A minibinder against the bacterial outer membrane lipoprotein Blc

The binder covers a surface of Blc made largely of strands and loops, where a cluster of aromatic side chains lies alongside a small acidic patch.

Target sequence: MKLIRQFMLFSLSLMLLGCTGMPDTVKPVTGFDLDRYLGKWYEVARLDHSFERGLDNVSATYSMNDDGSVKVLNRGWDTEDKEWSEAIGKAKFVEAQDIAHLKVSFFGPFYGSYVVYYLEEDYSVALVSGYNSDYFWILSRTPTIESQKLEQYVEVAKNAGFDTASLIYLTMTKRKPINV

Starting binder, 71 residues: MSKKKRREFRWAFDVLVVLAMAYIQEKGPKSLSDELIRIGVEDAGEKYGFTDEEKEELFRLVKEELKKRTQ

Structure prediction before any mutation:
Amino acid sequence: MKLIRQFMLFSLSLMLLGCTGMPDTVKPVTGFDLDRYLGKWYEVARLDHSFERGLDNVSATYSMNDDGSVKVLNRGWDTEDKEWSEAIGKAKFVEAQDIAHLKVSFFGPFYGSYVVYYLEEDYSVALVSGYNSDYFWILSRTPTIESQKLEQYVEVAKNAGFDTASLIYLTMTKRKPINV
Amino acid sequence: MSKKKRREFRWAFDVLVVLAMAYIQEKGPKSLSDELIRIGVEDAGEKYGFTDEEKEELFRLVKEELKKRTQ
């Protein structure tokens, strides 16, 4: 009886590990160096989705948990409530640690795909896809990207099949973090 | 419900829907059970201190939204 229950639990866990989709038009970057990717990233642009709607000054900070997973700290200024919003999640690699395909969870057994499909050699800018082409972010080490370079990243995303005409661009307004 | 609790509830709703849709895309809609959704709702409720009534509302809203998106 114990072996049967362990087998059923193991099988269910394997089914949950399959939440790793991506658009057919993207591939995760290879030669990925997680240590260089850690730290703070500013969200410069996004496709609209309800869990970030109305947020500006959005950032994600990545660090290592003790168990080898990646801690995800998302922050954004809620423009309606006029206060900072914060969310903490966990990310794990789907494949090898040198392939930039991760899965992220904030609650329960579900994970959503996180695919870096374009990354500058100096890790200054990343283009990230979710599990389908409705989810896309431009992340930067700096709060702003020079206009001509930003247009080039948008063209990369357009060529990858994202609806770039619908992009929301974040202008980083100076706002003091709650803990600064 | 306070402003903070309403934001946490909306965040939990939005995130659970996105994560469940990713699961459905990978495994098919028949693979998502009420029990899996309840596990996510309970985890959100524990994290943010939702009452039993709030958790039931969250569960109902998530199921309703997933039904809309899979039709």
């Amino acid at each position: 009886m114990k072996l049967i229950r362990q087998f059923m639990l193991f099988s269910l866990s394997l089914m949950l590990l399959g939440c790793t989709g991506m658009p057919d038009t993207v591939k995760p970057v290879t030669g990925f160096d997680l240590d260089r990717y850690l730290g703070k990233w500013y969200e410069v642009a996004r496709l609209d989705h309800s869990f970030e709607r109305g947020l500006d000054n959005v950032s994600a900070t990545y660090s290592m948990n003790d168990d080898g997973s990646v801690k995800v700290l998302n922050r954004g200024w809620d423009t309606e409530d006029k206060e900072w919003s914060e969310a903490i999640g966990k990310a794990k690699f789907v494949e090898a640690q040198d392939i930039a395909h991760l899965k992220v969870s904030f609650f329960g057994p579900f994970y959503g795909s996180y695919v870096v499909y374009y990354l500058e050699e100096d890790y200054s800018v990343a283009l990230v896809s979710g599990y389908n082409s409705d989810y896309f972010w431009i992340l930067s080490r700096t709060p702003t990207i020079e206009s001509q370079k930003l247009e080039q990243y948008v063209e990369v995303a357009k060529n990858a099949g994202f609806d770039t005409a619908s992009l929301i661009y974040l202008t980083m307004t100076k706002r003091k973090p709650i803990n600064v | 419900m306070s402003k903070k609790k309403r934001r946490e509830f909306r965040w939990a709703f939005d995130v659970l829907v996105v994560l469940a849709m990713a699961y459905i895309q990978e495994k098919g809609p028949k693979s998502l059970s009420d029990e899996l959704i309840r596990i996510g709702v309970e985890d959100a409720g524990e994290k943010y201190g939702f009452t039993d009534e709030e958790k039931e509302e969250l569960f109902r809203l998530v199921k309703e939204e997933l039904k809309k998106r899979t039709q």

The binder's first helix runs from the target's acidic Asp78, Asp81 and Glu83, past Phe51, Phe107 and Phe110, to Tyr131. Its second helix lies against the target loop that carries Phe107 and Phe110. All structures and outcomes here are predictions from a structural model, unverified by experiment. Each mutant is made from, and compared with, the template, meaning the best design up to that point. Substitutions are always in the binder.

With V18P/E26R, predicted binding weakens. Both sites are in the first helix. Proline keeps the valine's contacts with target Phe51 and Tyr135, but may strain the helix. Arginine still lies against target Cys19 and Thr20, yet loses the glutamate's hydrogen bond to the backbone of target Gly21. Either change could be responsible.

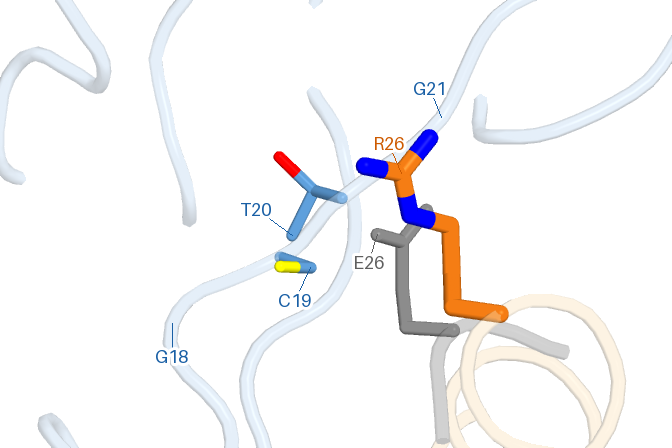
E26R beside target Cys19, Thr20 and Gly21, with the old side chain gray, the new one orange and target residues blue. Each close-up shows one of several predicted models, with close polar atoms joined by dashes; a bond that most other predictions lack is treated as absent in the text.

Against the template, A12L/E26D is predicted to lose on binding. Leucine, in the first helix, meets target Phe107 as alanine did, but binder Tyr48 leaves that ring, perhaps through crowding. The shorter aspartate reaches target Cys19 while giving up Thr20 and the hydrogen bond to Gly21.

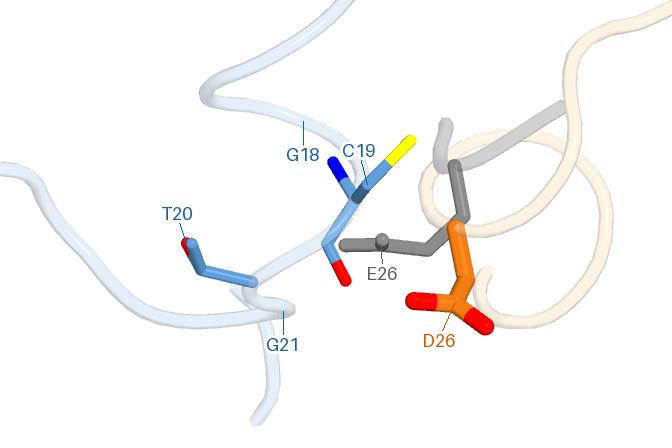
E26D beside target Cys19, Thr20 and Gly21.

A20I/E64A leaves the binder's modelled hold on the target tighter. Binder Ala20, in the first helix, has no lasting target contact, whereas isoleucine reaches target Phe110. Position 64, in the third helix, makes no stable contact either way. Binder Val15 also picks up target Phe51, so added hydrophobic burial plausibly outweighs the polar links lost to target Asp78 and Ile88, though neither substitution is tested alone. This mutant becomes the template.

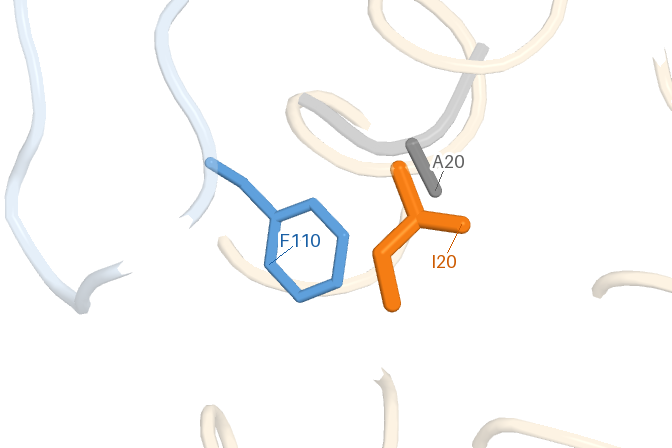
A20I beside target Phe110.

In the presence of R7E/E26T, computed binding appears greatly diminished. Binder Arg7, early in the first helix, forms a salt bridge with target Glu83. Glutamate instead puts a negative charge near target Asp81 and Glu83. Position 26 only grazes the target before and after, so repulsion is the likelier cause.

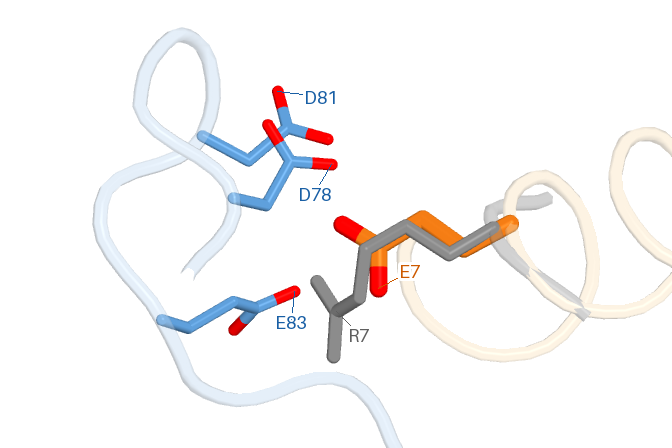
R7E beside target Asp78, Asp81 and Glu83.

The predicted binding call for L19V/K47W is a large loss. In the template, Leu19 of the first helix rests on target Phe110 and Tyr111, while Lys47 of the second touches target Phe107 and hydrogen-bonds to the Phe106 backbone. The mutant cannot be placed reliably on the target, so its contacts offer no explanation.

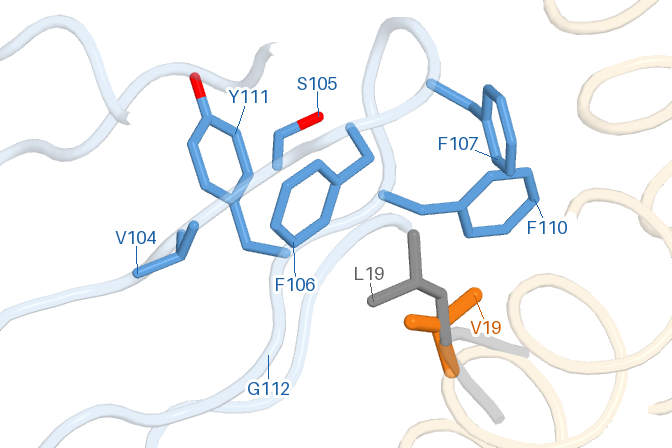
L19V with target Phe106, Phe110 and Tyr111.

With L19F/D43T, binding is expected to weaken. Phenylalanine keeps the leucine's partners and adds target Phe106 and Gly112. Threonine, in the second helix, touches target Phe107 and Gly108 but lacks the aspartate's hydrogen bond to the Gly108 backbone. Binder Trp11 and Leu32 also leave target Phe107 and Phe110, respectively, suggesting a disturbed fit.

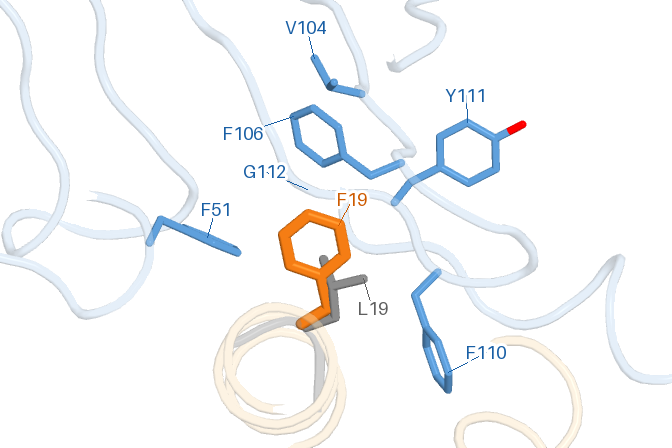
L19F near target Phe106, Phe110, Tyr111 and Gly112, with the old binder overlaid on the new pose.

Against the template, K47V/Y48F likely loses on computed binding. Both second-helix positions stay on target Phe107, but valine cannot make the lysine's hydrogen bond to the backbone of target Phe106. That may be the cost, although removing the tyrosine hydroxyl could also matter.

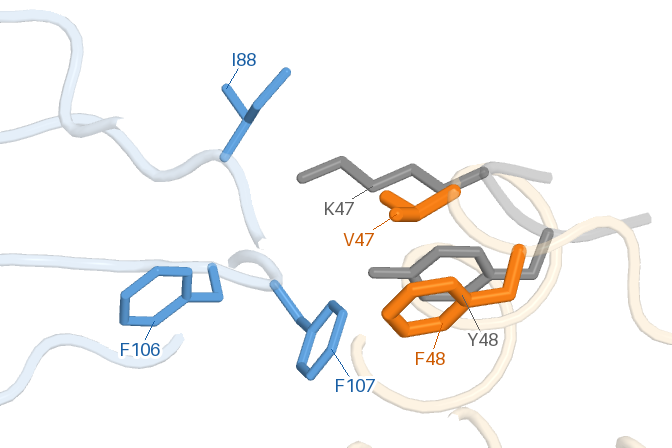
K47V/Y48F beside target Ile88, Phe106 and Phe107.

L16Q/L19I leaves the predicted hold looser. Glutamine, in the first helix, still meets target Phe107, but offers a polar amide to a hydrophobic ring. Isoleucine retains target Phe110 and loses Tyr111, perhaps because it branches closer to the backbone than leucine.

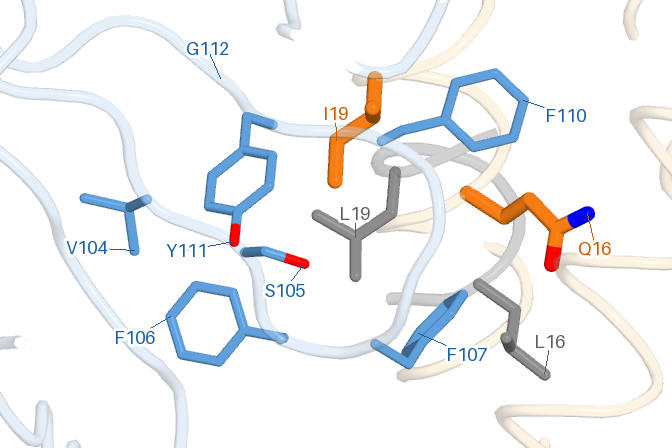
L16Q/L19I beside target Phe107, Phe110 and Tyr111.

In the presence of W11F/I20F, modelled binding appears sharply diminished. Binder Phe11, in the first helix, keeps the tryptophan's contacts with target Ala87, Phe106 and Phe107 and adds Phe51. Binder Phe20 still meets target Phe110. However, binder Val15 leaves target Phe51 and binder Leu32 leaves target Phe110, so the new rings may displace their neighbours.

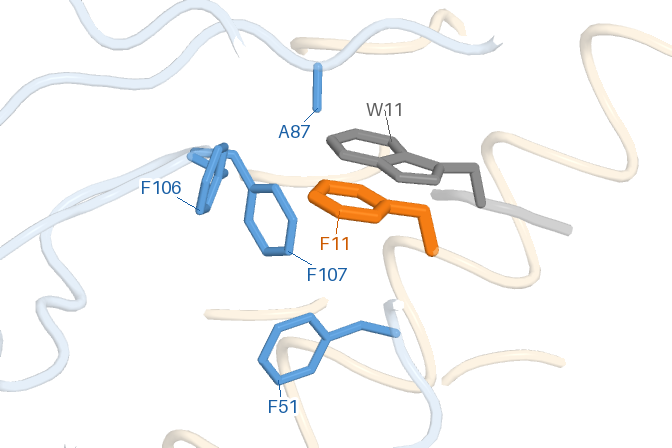
W11F beside target Phe51, Ala87, Phe106 and Phe107.

The computed binding call for D14L/D43S is a loss. Leucine, in the first helix, touches target Ser50 and Phe51 as aspartate did, and serine preserves the hydrogen bond to target Gly108. The cost may be indirect: despite new contacts elsewhere, binder Trp11 loses target Phe107, and binder Val15 loses target Phe51 and Phe106.

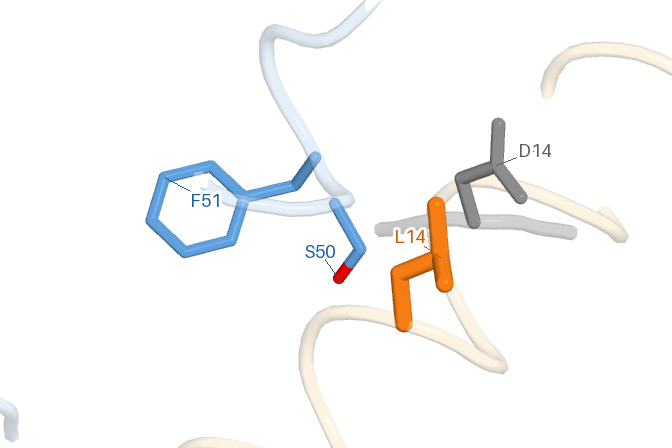
D14L beside target Ser50 and Phe51.

With L19A/I37F, modelled binding weakens. Alanine still touches target Phe110 but no longer reaches Tyr111. Position 37, in the second helix, only brushes target Phe110 with either side chain, so the added ring probably does little to replace the lost leucine.

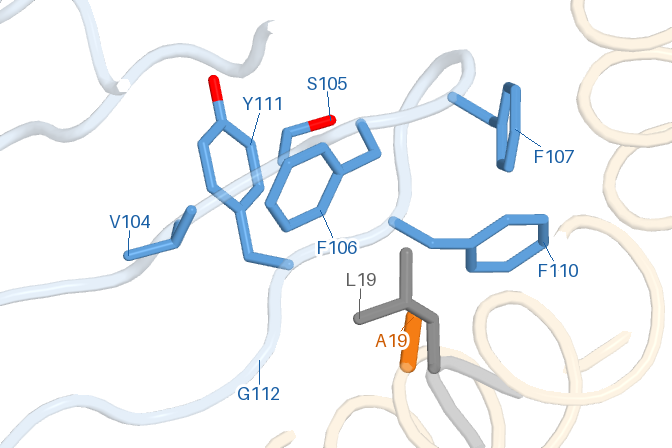
L19A near target Phe106, Phe110 and Tyr111.

Against the template, W11F/A22D is predicted to win on binding. Binder Phe11 keeps target Ala87 and Phe107 but loses Phe106. Further along the first helix, Ala22 touches only target Tyr131, whereas aspartate also meets target Gly112 and hydrogen-bonds to the Ser113 backbone. Since W11F fares much worse when paired with I20F, the partner substitution seems decisive, and the new bond is a plausible reason. The effect of W11F alone is unknown. This mutant becomes the template.

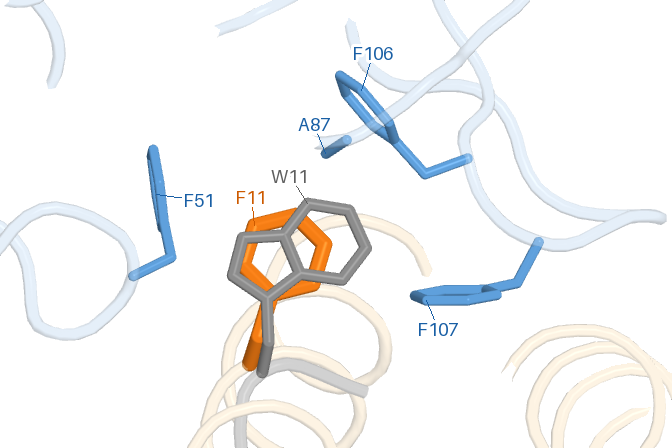
W11F with target Phe51, Ala87, Phe106 and Phe107.

L19K/G40S leaves the expected hold looser. Lysine stays against target Phe110 but brings a charge to a hydrophobic site. Position 40, in the second helix, only skims the target loop either way. New polar links form elsewhere, but apparently do not compensate as binder Asp14 loses its hydrogen bond to target Ser50 and binder Val15 leaves target Phe51 and Phe106.

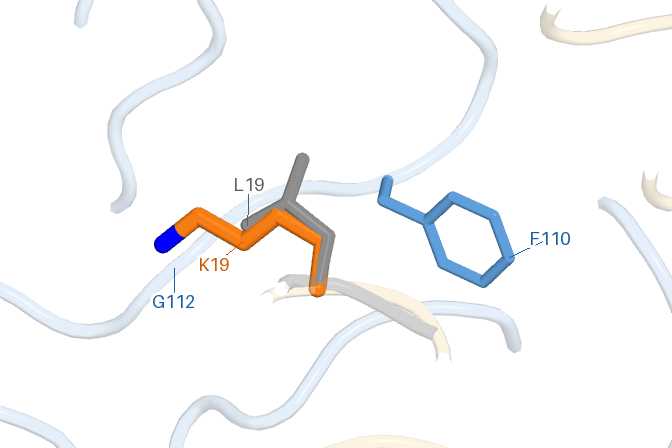
L19K near target Phe110 and Gly112, with the old binder overlaid on the new pose.

In the presence of Y23F/K47R, predicted binding appears diminished. Position 23, in the first helix, stays on target Phe110 without its hydroxyl. Arginine keeps the lysine's contacts and adds a hydrogen bond to the backbone of target Ile88. Binder Glu26 leaves target Gly21, but the contacts do not clearly explain the result.

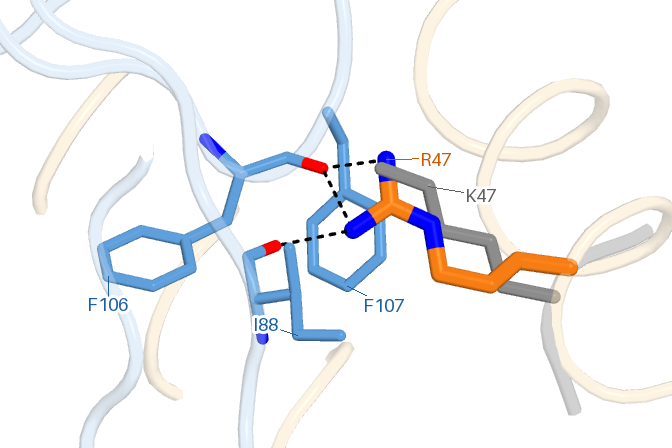
K47R beside target Ile88, Phe106 and Phe107.

The modelled binding call for R7G/L19A is a large loss. Glycine gives up the arginine's contact with target Asp78 and its salt bridges to Asp81 and Glu83, and may loosen the helix. Alanine keeps target Phe110. The earlier mutant containing L19A loses less, which points to R7G, although the template and partner substitution differ.

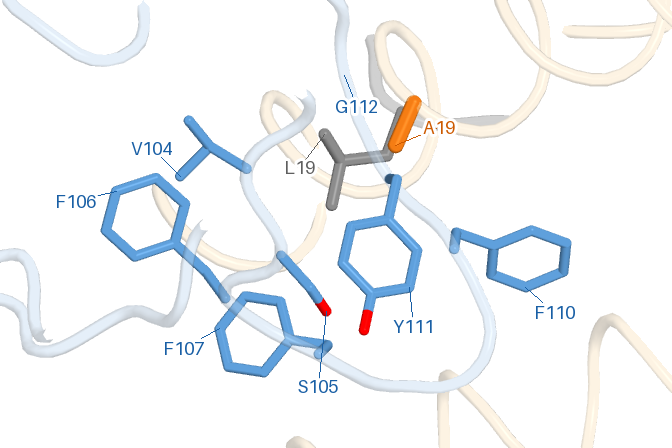
L19A with target Phe106, Phe107 and Phe110.

The best design carries W11F/A20I/A22D/E64A. It has a confidently modelled interface and is predicted to bind far better than the starting binder.

Final sequence: MSKKKRREFRFAFDVLVVLIMDYIQEKGPKSLSDELIRIGVEDAGEKYGFTDEEKEELFRLVKAELKKRTQ

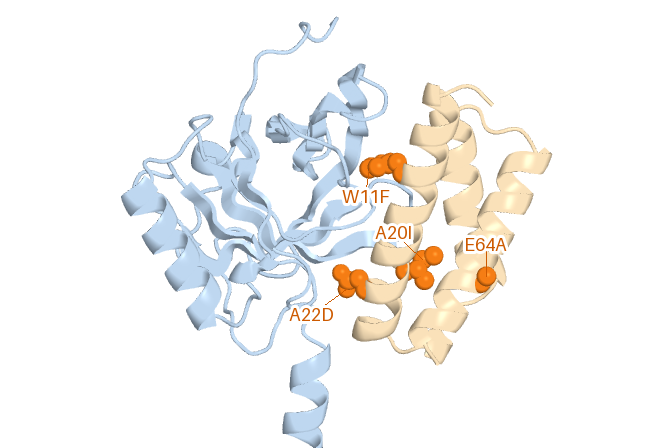
The final complex, with the target pale blue, the binder pale orange and side chains that differ from the start as orange spheres.

The predictions favor a hydrophobic first-helix face fitted to the target's aromatic rings: binder Phe11, Ala12, Val15 and Leu16 around target Phe107, binder Val15 and Val18 on target Phe51, and binder Leu19, Ile20 and Tyr23 on target Phe110. Medium aliphatic side chains seem to suit positions 19 and 20. Every mutant replacing Leu19 fares worse, though each carries a second substitution.

Around this core, the predictions favor binder Arg7 facing the acidic patch, with binder Asp14 hydrogen-bonding to target Ser50 and binder Asp22, Asp43 and Lys47 to the target backbone. They argue against removing or reversing the charge at position 7, putting proline or glycine in the first helix, and placing polar groups at 16 or 19. Extra bulk also calls for caution, since a larger side chain can add contacts while its neighbours lose theirs.